What a redox disulfide domain asks of an antibody binder

How does the starting design sit on its target? The target is the Hydrid cluster protein-associated redox disulfide domain protein from Bacillota, and the binder is an antibody Fv with a heavy chain (HC) and a light chain (LC). Residues are numbered sequentially along each chain. Every structure and every effect on binding here is computed, inferred from how a structure prediction model scores the interface, not measured; whether any design really binds is unknown.

Target sequence: MYRKKNTNTLQRCLEEEIIMLKSILKKFEDMNDTVTQDMLVGDIVRLHPEVVDTLLAQGMHCLGCPSSQKESLANACMVHGLDPEKITTAVNVAIQANKQ

Starting design, heavy then light chain: VH: EVQLVESGGGLVQPGGSLRLSCEASEIPISENSMNWVRQAPGKGLEWVSIIFLNGYIKYADSVKGRFTISRDNSKNTMYLQMNSLRAEDTAVYYCARLEFFDSRLFWGQGTLVTVSS VL: QSVLTQPPSVSAAPGQKVTISCSGSSSKIGNSYISWYQQLPGTAPKLLIYDNNKRASGIPDRFSGSKSGTSATLGITGLQTGDEADYYCGTFDIGRQKAVFGGGTKLTVL

Structure prediction before any mutation:
Amino acid sequence: MYRKKNTNTLQRCLEEEIIMLKSILKKFEDMNDTVTQDMLVGDIVRLHPEVVDTLLAQGMHCLGCPSSQKESLANACMVHGLDPEKITTAVNVAIQANKQ
Amino acid sequence: EVQLVESGGGLVQPGGSLRLSCEASEIPISENSMNWVRQAPGKGLEWVSIIFLNGYIKYADSVKGRFTISRDNSKNTMYLQMNSLRAEDTAVYYCARLEFFDSRLFWGQGTLVTVSS
Amino acid sequence: QSVLTQPPSVSAAPGQKVTISCSGSSSKIGNSYISWYQQLPGTAPKLLIYDNNKRASGIPDRFSGSKSGTSATLGITGLQTGDEADYYCGTFDIGRQKAVFGGGTKLTVL
Repeated sequence: MYRKKNTNTLQRCLEEEIIMLKSILKKFEDMNDTVTQDMLVGDIVRLHPEVVDTLLAQGMHCLGCPSSQKESLANACMVHGLDPEKITTAVNVAIQANKQ
Repeated sequence: EVQLVESGGGLVQPGGSLRLSCEASEIPISENSMNWVRQAPGKGLEWVSIIFLNGYIKYADSVKGRFTISRDNSKNTMYLQMNSLRAEDTAVYYCARLEFFDSRLFWGQGTLVTVSS
Repeated sequence: QSVLTQPPSVSAAPGQKVTISCSGSSSKIGNSYISWYQQLPGTAPKLLIYDNNKRASGIPDRFSGSKSGTSATLGITGLQTGDEADYYCGTFDIGRQKAVFGGGTKLTVL
């Protein structure tokens, strides 16, 4: 796949940019309803109280303590031995489910 | 100074209904998590309900299905609709603003609800 | 029964000091910000202490708070007759998404 830059490589770069643009546009449309790994746990539970049960069920049991509230979701996952991508996905599924 | 002012309390018979109001000054209720807490005569504090800033709502089990919390952001007012009232709902009802990150509550003056035949 | 446990009453003479305890599980005390509220007879609760040990605006330094393990403590020194009130500890339980209070402690100044 990674050969010298030729016509197929340029077309792939353009397709990757289109995919990235679609992702960026999606983020703008869903910004208030989408959690990212770099958000602080305190902000997540304040802005999206509906995900608290999901976080507890995934094993993140210390949501109210001072240190947890000021950690990113990614760092809190590392402290608890949890996969941040899996947790972030579960949280965003719960947010979408609550909108219905 | 921020103030929370409850109103709408009174005497009502069992099975009756009453709507409480909490008007806030100098803070927008839409940007705060707002609570109802009640205190029966001579008793302690009992949490009743919360409406979070995003509109998510939770109730105490003792009132679930009978009470409805709501807000009207244009009037900066929170409400508690109380239906199917029982004698054990007799209490002073306080609205309280939660400062979420340090769990402190700021209280109104309270409004008395008496449920009696 | 209350999740947070307080003694039902305490008393001391004017000028003395008193402490009021608030105990619970480590998940309720050790992992939480604890607040203390004063309720004078016939009035609404008023915030005294937040963040375990920080005084609210206008609260004199004779009121103090601390937290250790599964216990939080309100300390009042230089007792005055105007300190006669009910005192409540409380926190917001993020997991259960509700405020939680102790049963209250009646302070009598004799």

In the model, the HC covers one side of the site. In its second binding loop, CDR-H2, Phe52, Asn54 and Tyr56 lie against the target's Pro49, and Leu53 rests on Arg46. Asn54 also hydrogen-bonds to Glu50 and to the backbone of Leu47. In CDR-H3, Phe100 covers Val45 and Arg46, while Phe101 meets Gly42. The LC takes the other side: Asn31 and Tyr33 in CDR-L1 meet Cys62, Cys65 and Pro66, and Ile94 and Gln97 in CDR-L3 reach Val45, Pro49, Val52, Leu63 and Gly64. This design is the first baseline, and each step below is compared with the best design so far.

1. Does the HC Y56M + LC G95I variant hold on to the target more tightly? Seemingly not; its predicted grip loosens. Tyr56 in CDR-H2 covers the target's Pro49 and Glu50, while Gly95 in CDR-L3 only grazes Val52 and Leu56. The model places neither new side chain reliably, so the contacts cannot say which change does the harm. The baseline stands.

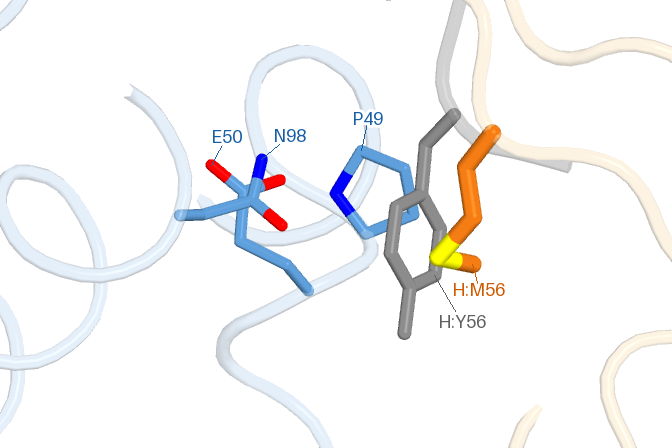
Close-up of HC Y56M near target residues Pro49, Glu50 and Asn98, with the old side chain gray, the new one orange and the target's residues blue. Here and below, any dashes link polar atoms that lie close in one sampled model; the text counts only contacts that most of the models share.

2. True or false: compared with the baseline, HC L53M + HC N54I changes binding to the target very little. False; predicted binding deteriorates sharply. Both residues sit in CDR-H2, Leu53 on the target's Arg46 and Asn54 hydrogen-bonded to Glu50 and to the backbone of Leu47. Neither replacement gets a trustworthy position. Ile cannot form Asn's side-chain hydrogen bonds, which may be part of the loss, but the two changes are not separated. Neither is kept.

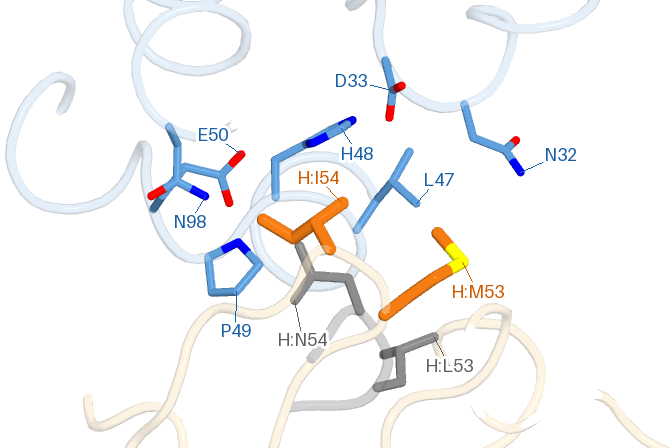
Close-up of HC N54I and HC L53M, with target residues including Leu47, Pro49 and Glu50.

3. Does the HC Y56M variant bind the target less well than the baseline? No, just about as well, by prediction. Met56 still lies against the target's Pro49 and Glu50, though Asn54 nearby loses its hydrogen bond to the backbone of Leu47. Met is also large and largely nonpolar, which probably lets it stand in for Tyr here. Since this change alone costs little, the loss in step 1 probably owes more to LC G95I. The baseline keeps Tyr56.

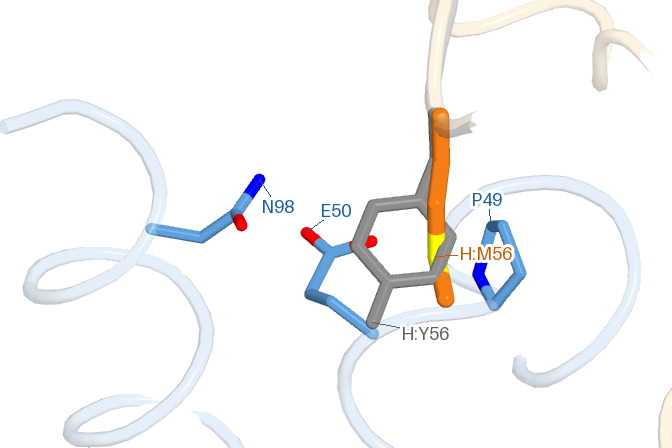
Close-up of HC Y56M, with target residues Pro49, Glu50 and Asn98.

4. Would you expect HC N54A + HC F100Y to help this binder engage the target? No, it should hinder engagement badly. Asn54 gives up its hydrogen bonds to the target's Glu50 and Leu47 backbone, because Ala has no polar group to replace them. In CDR-H3, Phe100, which covers Val45 and Arg46, becomes the more polar Tyr. The model is unsure of both new side chains, so the blame stays shared, and the baseline is unchanged.

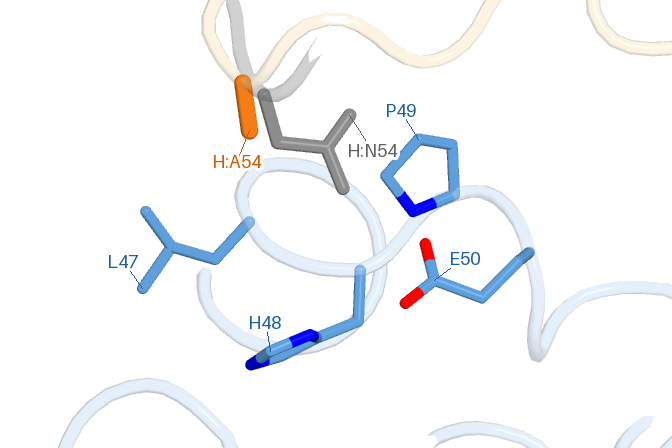
Close-up of HC N54A laid onto the earlier design's pose, with target residues Leu47, His48, Pro49 and Glu50.

5. Does the HC N54T + LC Y33G variant hold on to the target more tightly? Seemingly not; its predicted grip loosens greatly. Thr is polar like Asn but shorter and without the amide, so it may not replace Asn54's bonds to Leu47 and Glu50. In CDR-L1, Tyr33 covers the target's Pro66, and Gly has no side chain to do so. Neither new residue is placed with confidence, and the pair cannot be untangled. The baseline remains.

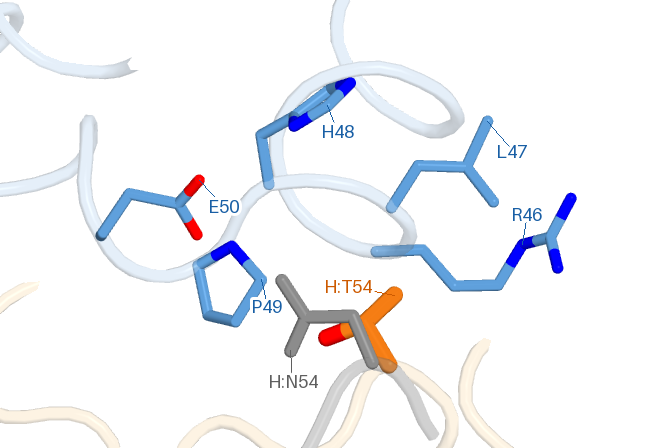
Close-up of HC N54T laid onto the earlier design's pose, with target residues including Leu47, Pro49 and Glu50.

6. True or false: compared with the baseline, HC Y56T + HC F100L changes binding to the target very little. False; binding is predicted to deteriorate. Tyr56 covers the target's Pro49 and Glu50, and Phe100 covers Val45 and Arg46. Thr and Leu are both smaller than the aromatic residues they replace, so lost surface is a reasonable suspicion. The model does not settle where either one goes, and the design goes back to the baseline.

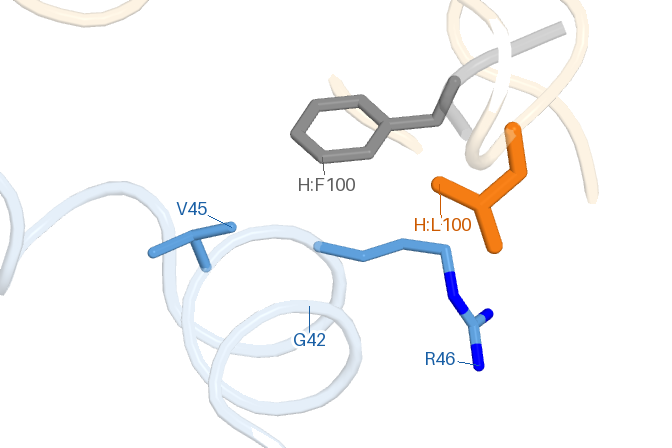
Close-up of HC F100L laid onto the earlier design's pose, with target residues Gly42, Val45 and Arg46.

7. Does the LC Q97L variant bind the target less well than the baseline? No, it is predicted to bind better. Gln97 in CDR-L3 hydrogen-bonds to the backbone of the target's Pro49 and touches Val52. Leu97 gives up that bond but lies against both residues. A nonpolar side chain probably suits this nonpolar pair, even though HC Asn54 loses its own packing on Pro49. Leu97 is carried forward in a new baseline.

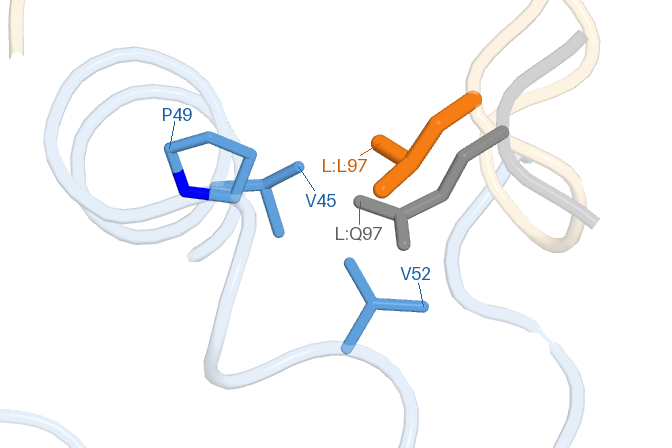
Close-up of LC Q97L, with target residues Val45, Pro49 and Val52.

8. Would you expect HC N54D + LC L97I to help this binder engage the target? No, it should hinder engagement severely. In this baseline Asn54 hydrogen-bonds to the target's Glu50 and to the backbone of Leu47. Asp would bring a negative charge close to Glu50, also negative, so repulsion is a likely contributor. Leu97 becomes Ile, equally nonpolar but differently branched. Neither has a dependable modelled position, and the changes are not tested apart. Asn54 and Leu97 stay.

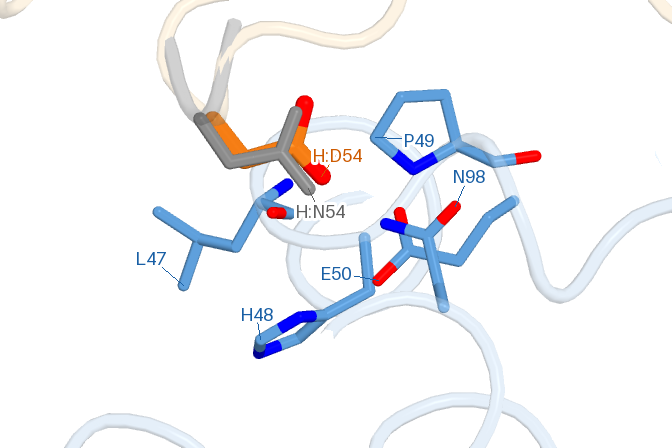
Close-up of HC N54D laid onto the earlier design's pose, with target residues including Leu47, Pro49 and Glu50.

9. Does the HC L53R + LC Y33D variant hold on to the target more tightly? Seemingly not; its predicted grip loosens. Leu53 makes only slight contact with the target's Arg46 and Leu47. Arg53 forms a salt bridge with Glu29 but also sits near the like-charged Lys26. Tyr33, which covers Pro66 and Gln69 and hydrogen-bonds to Pro66's backbone, becomes an Asp with no lasting contact. The whole pose shifts, and HC Phe100 and Phe101 lose contacts with Val45 and Gly42. One new salt bridge apparently does not repay all this, and the baseline holds.

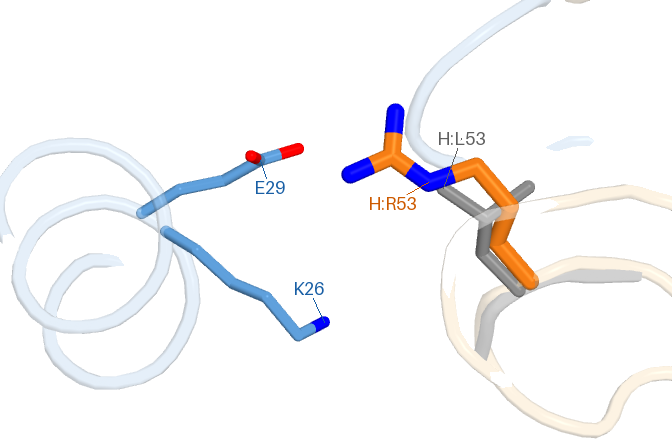
Close-up of HC L53R with the old binder laid onto the new pose, and target residues Lys26 and Glu29.

10. True or false: compared with the baseline, HC L53A + LC N31D changes binding to the target very little. False; binding is predicted to improve. Ala53 makes no lasting contact, but Leu53 had little to lose. In CDR-L1, Asp31 keeps the backbone-to-backbone hydrogen bond with the target's Cys65 and still touches that residue, while letting go of Cys62. HC Asn54 regains its packing on Pro49. These contacts do not fully explain the gain, nor show which change brings it. Both enter the new baseline.

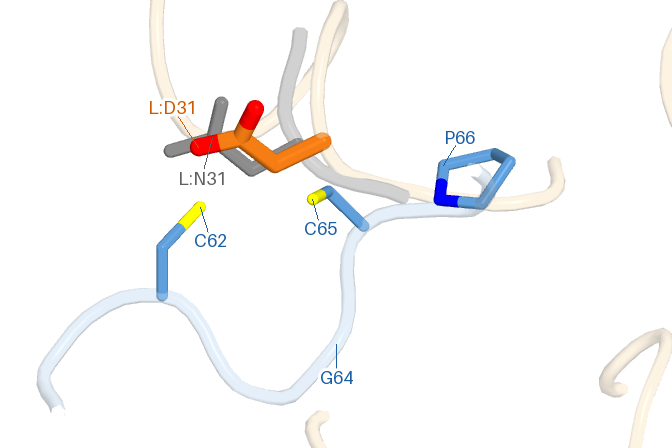
Close-up of LC N31D, with target residues Cys62, Gly64, Cys65 and Pro66.

11. Does the LC N53S variant bind the target less well than the baseline? No, just about as well, by prediction. Residue 53 sits in CDR-L2, where neither Asn nor Ser makes a lasting contact with the target. One small polar residue replaces another away from the interface, so little effect is unsurprising. The baseline keeps Asn53.

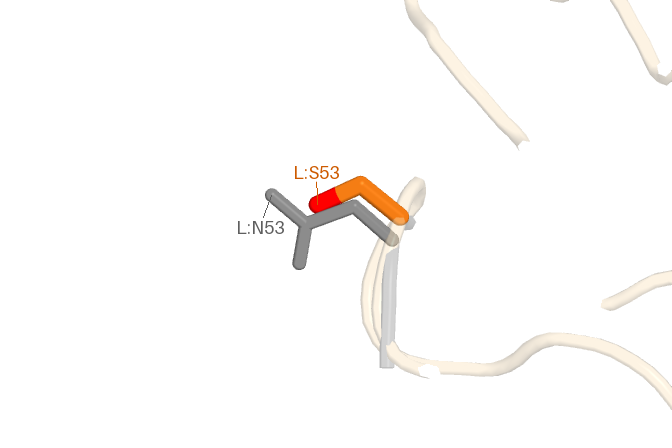
Close-up of LC N53S, where no target residue is close enough to be drawn.

12. Would you expect HC Y56K to help this binder engage the target? No, it should hinder engagement strongly. Tyr56 covers the target's Pro49 and Glu50. Lys could in principle attract the negative Glu50, yet the model finds no reliable position for it. A charged side chain is probably a poor cover for nonpolar Pro49, whereas uncharged Met at this position cost little in step 3. Tyr56 remains in the baseline.

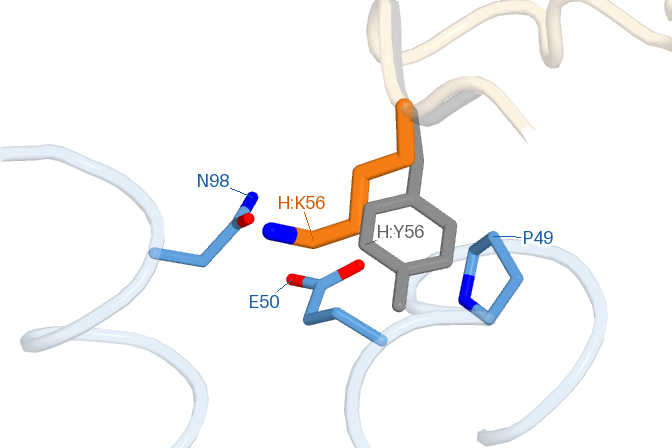
Close-up of HC Y56K laid onto the earlier design's pose, with target residues Pro49, Glu50 and Asn98.

13. Does the HC F101V + LC D31Q variant hold on to the target more tightly? Seemingly not; its predicted grip loosens. Phe101 in CDR-H3 covers the target's Gly42 and Asp43, while the smaller Val101 merely grazes Gln69. Gln31 keeps the backbone hydrogen bond with Cys65 and touches both Cys62 and Cys65. The visible loss is therefore on the HC side, though the pair does not prove that Val alone is to blame. Phe101 and Asp31 stay.

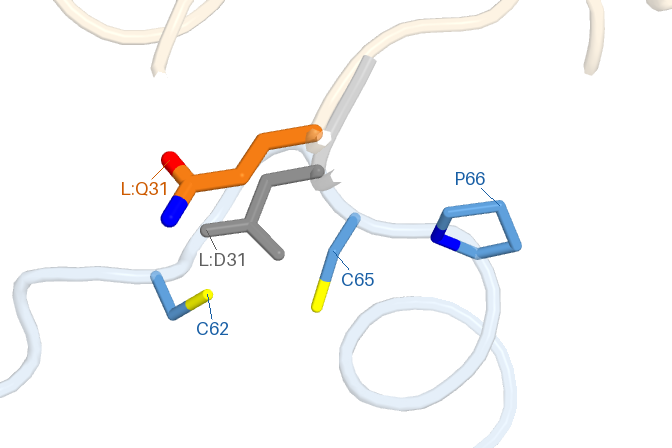
Close-up of LC D31Q, with target residues Cys62, Cys65 and Pro66.

14. True or false: compared with the baseline, HC Y56I + HC F100L changes binding to the target very little. False; predicted binding deteriorates sharply. Two aromatic residues go at once: Tyr56 from the target's Pro49 and Glu50, Phe100 from Val45 and Arg46. Ile and Leu are nonpolar but smaller, so lost coverage may again matter. Neither is confidently placed, and neither is tested alone. The baseline is untouched.

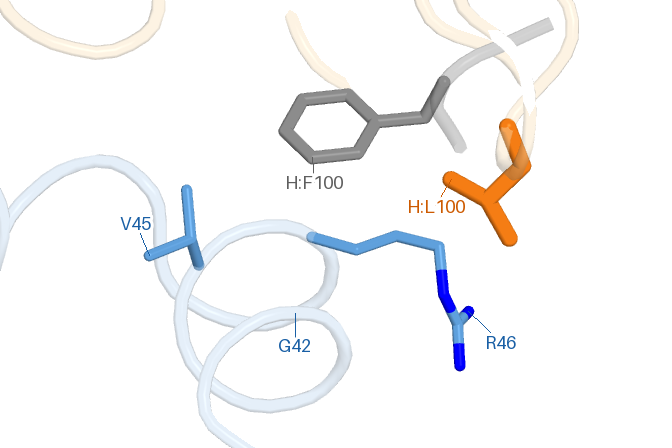
Close-up of HC F100L laid onto the earlier design's pose, with target residues Gly42, Val45 and Arg46.

15. Does the HC N54M + LC Y33V variant bind the target less well than the baseline? Yes, far less well, by prediction. Met54 lies against the target's Leu47 but loses Asn's hydrogen bonds to Glu50 and the Leu47 backbone, which a nonpolar side chain cannot replace. Val33 still touches Pro66, and LC Leu97 loses its contact with Val52. The missing hydrogen bonds are the clearest suspect, not a proven one. The baseline keeps Asn54 and Tyr33.

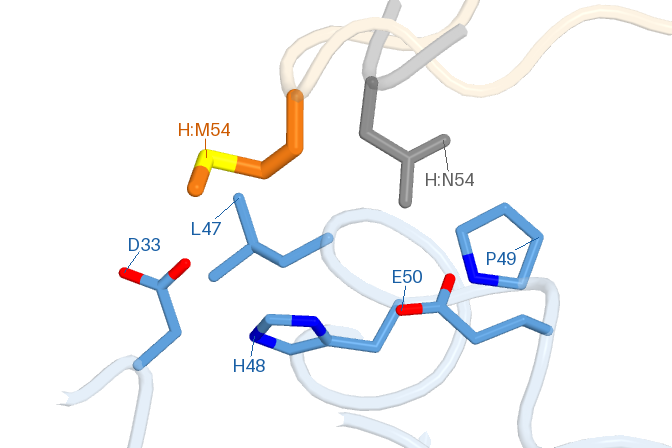
Close-up of HC N54M, with target residues including Leu47, Pro49 and Glu50.

16. Would you expect HC F100K to help this binder engage the target? No, it should hinder engagement. Phe100 covers the target's Val45 and Arg46, and Lys100 makes no lasting contact with either. Lys and Arg46 are both positive, so repulsion probably adds to the loss of a nonpolar contact. Phe100 stays in the baseline.

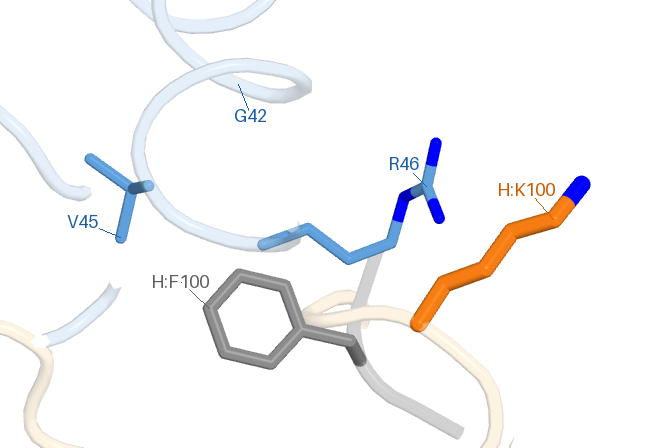
Close-up of HC F100K, with target residues Gly42, Val45 and Arg46.

17. Does the HC S33D + LC N53S variant hold on to the target more tightly? Seemingly yes, by prediction. Ser33 in CDR-H1 has no lasting contact, whereas Asp33 forms a salt bridge with the target's Arg46, pairing opposite charges. The backbone of HC Glu31 also gains a hydrogen bond to Arg46. LC Ser53 still touches nothing, and it made little difference alone in step 11, so the gain probably comes mainly from Asp33. Both changes join the baseline.

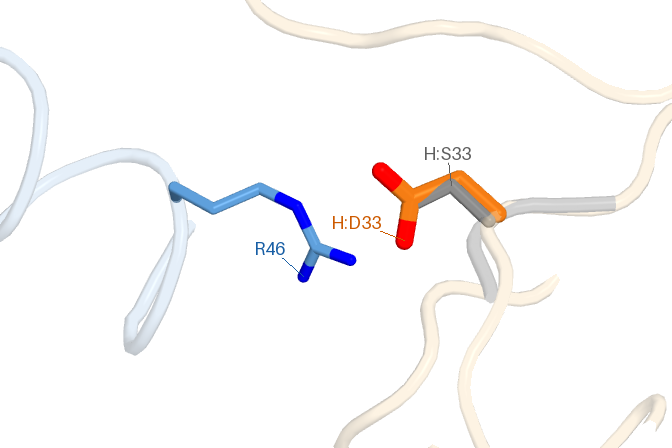
Close-up of HC S33D, with target residue Arg46.

That last baseline is the best design overall, carrying HC S33D + HC L53A + LC N31D + LC N53S + LC Q97L. It is predicted to bind far better than the starting design, with moderate confidence in its modelled interface.

Final design, heavy then light chain: VH: EVQLVESGGGLVQPGGSLRLSCEASEIPISENDMNWVRQAPGKGLEWVSIIFANGYIKYADSVKGRFTISRDNSKNTMYLQMNSLRAEDTAVYYCARLEFFDSRLFWGQGTLVTVSS VL: QSVLTQPPSVSAAPGQKVTISCSGSSSKIGDSYISWYQQLPGTAPKLLIYDNSKRASGIPDRFSGSKSGTSATLGITGLQTGDEADYYCGTFDIGRLKAVFGGGTKLTVL

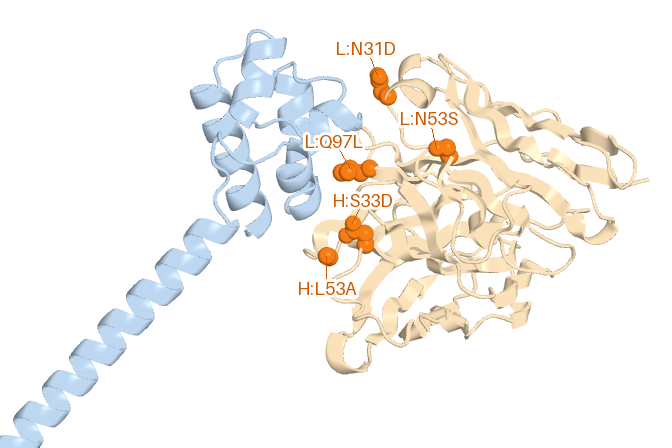
The whole final complex, with the target pale blue, the binder pale orange and the side chains that differ from the start shown as orange spheres.

So what does this target want from a binder? Around Pro49, the predictions favor a large, uncharged side chain at HC 56, where Tyr and Met do about equally well and Lys does badly. They favor a nonpolar Leu at LC 97, reaching Pro49 and Val52. They also favor keeping Asn at HC 54, for its bonds to Glu50 and the Leu47 backbone: every replacement tried does far worse, though always alongside another change.

Around Arg46, the predictions favor a negative charge at HC 33 and nonpolar Phe at HC 100, where Lys is harmful; Leu and Tyr there were tried only in combinations. Phe at HC 101 and Tyr at LC 33 also look worth keeping, again with the doubt that comes from paired changes. HC 53 seems to need no large side chain, and LC 31 can be Asp while its backbone bond to Cys65 persists. What to avoid, on these predictions, is positive charge facing Arg46, lost hydrogen bonds near Glu50, and shrinking several aromatic contacts at once.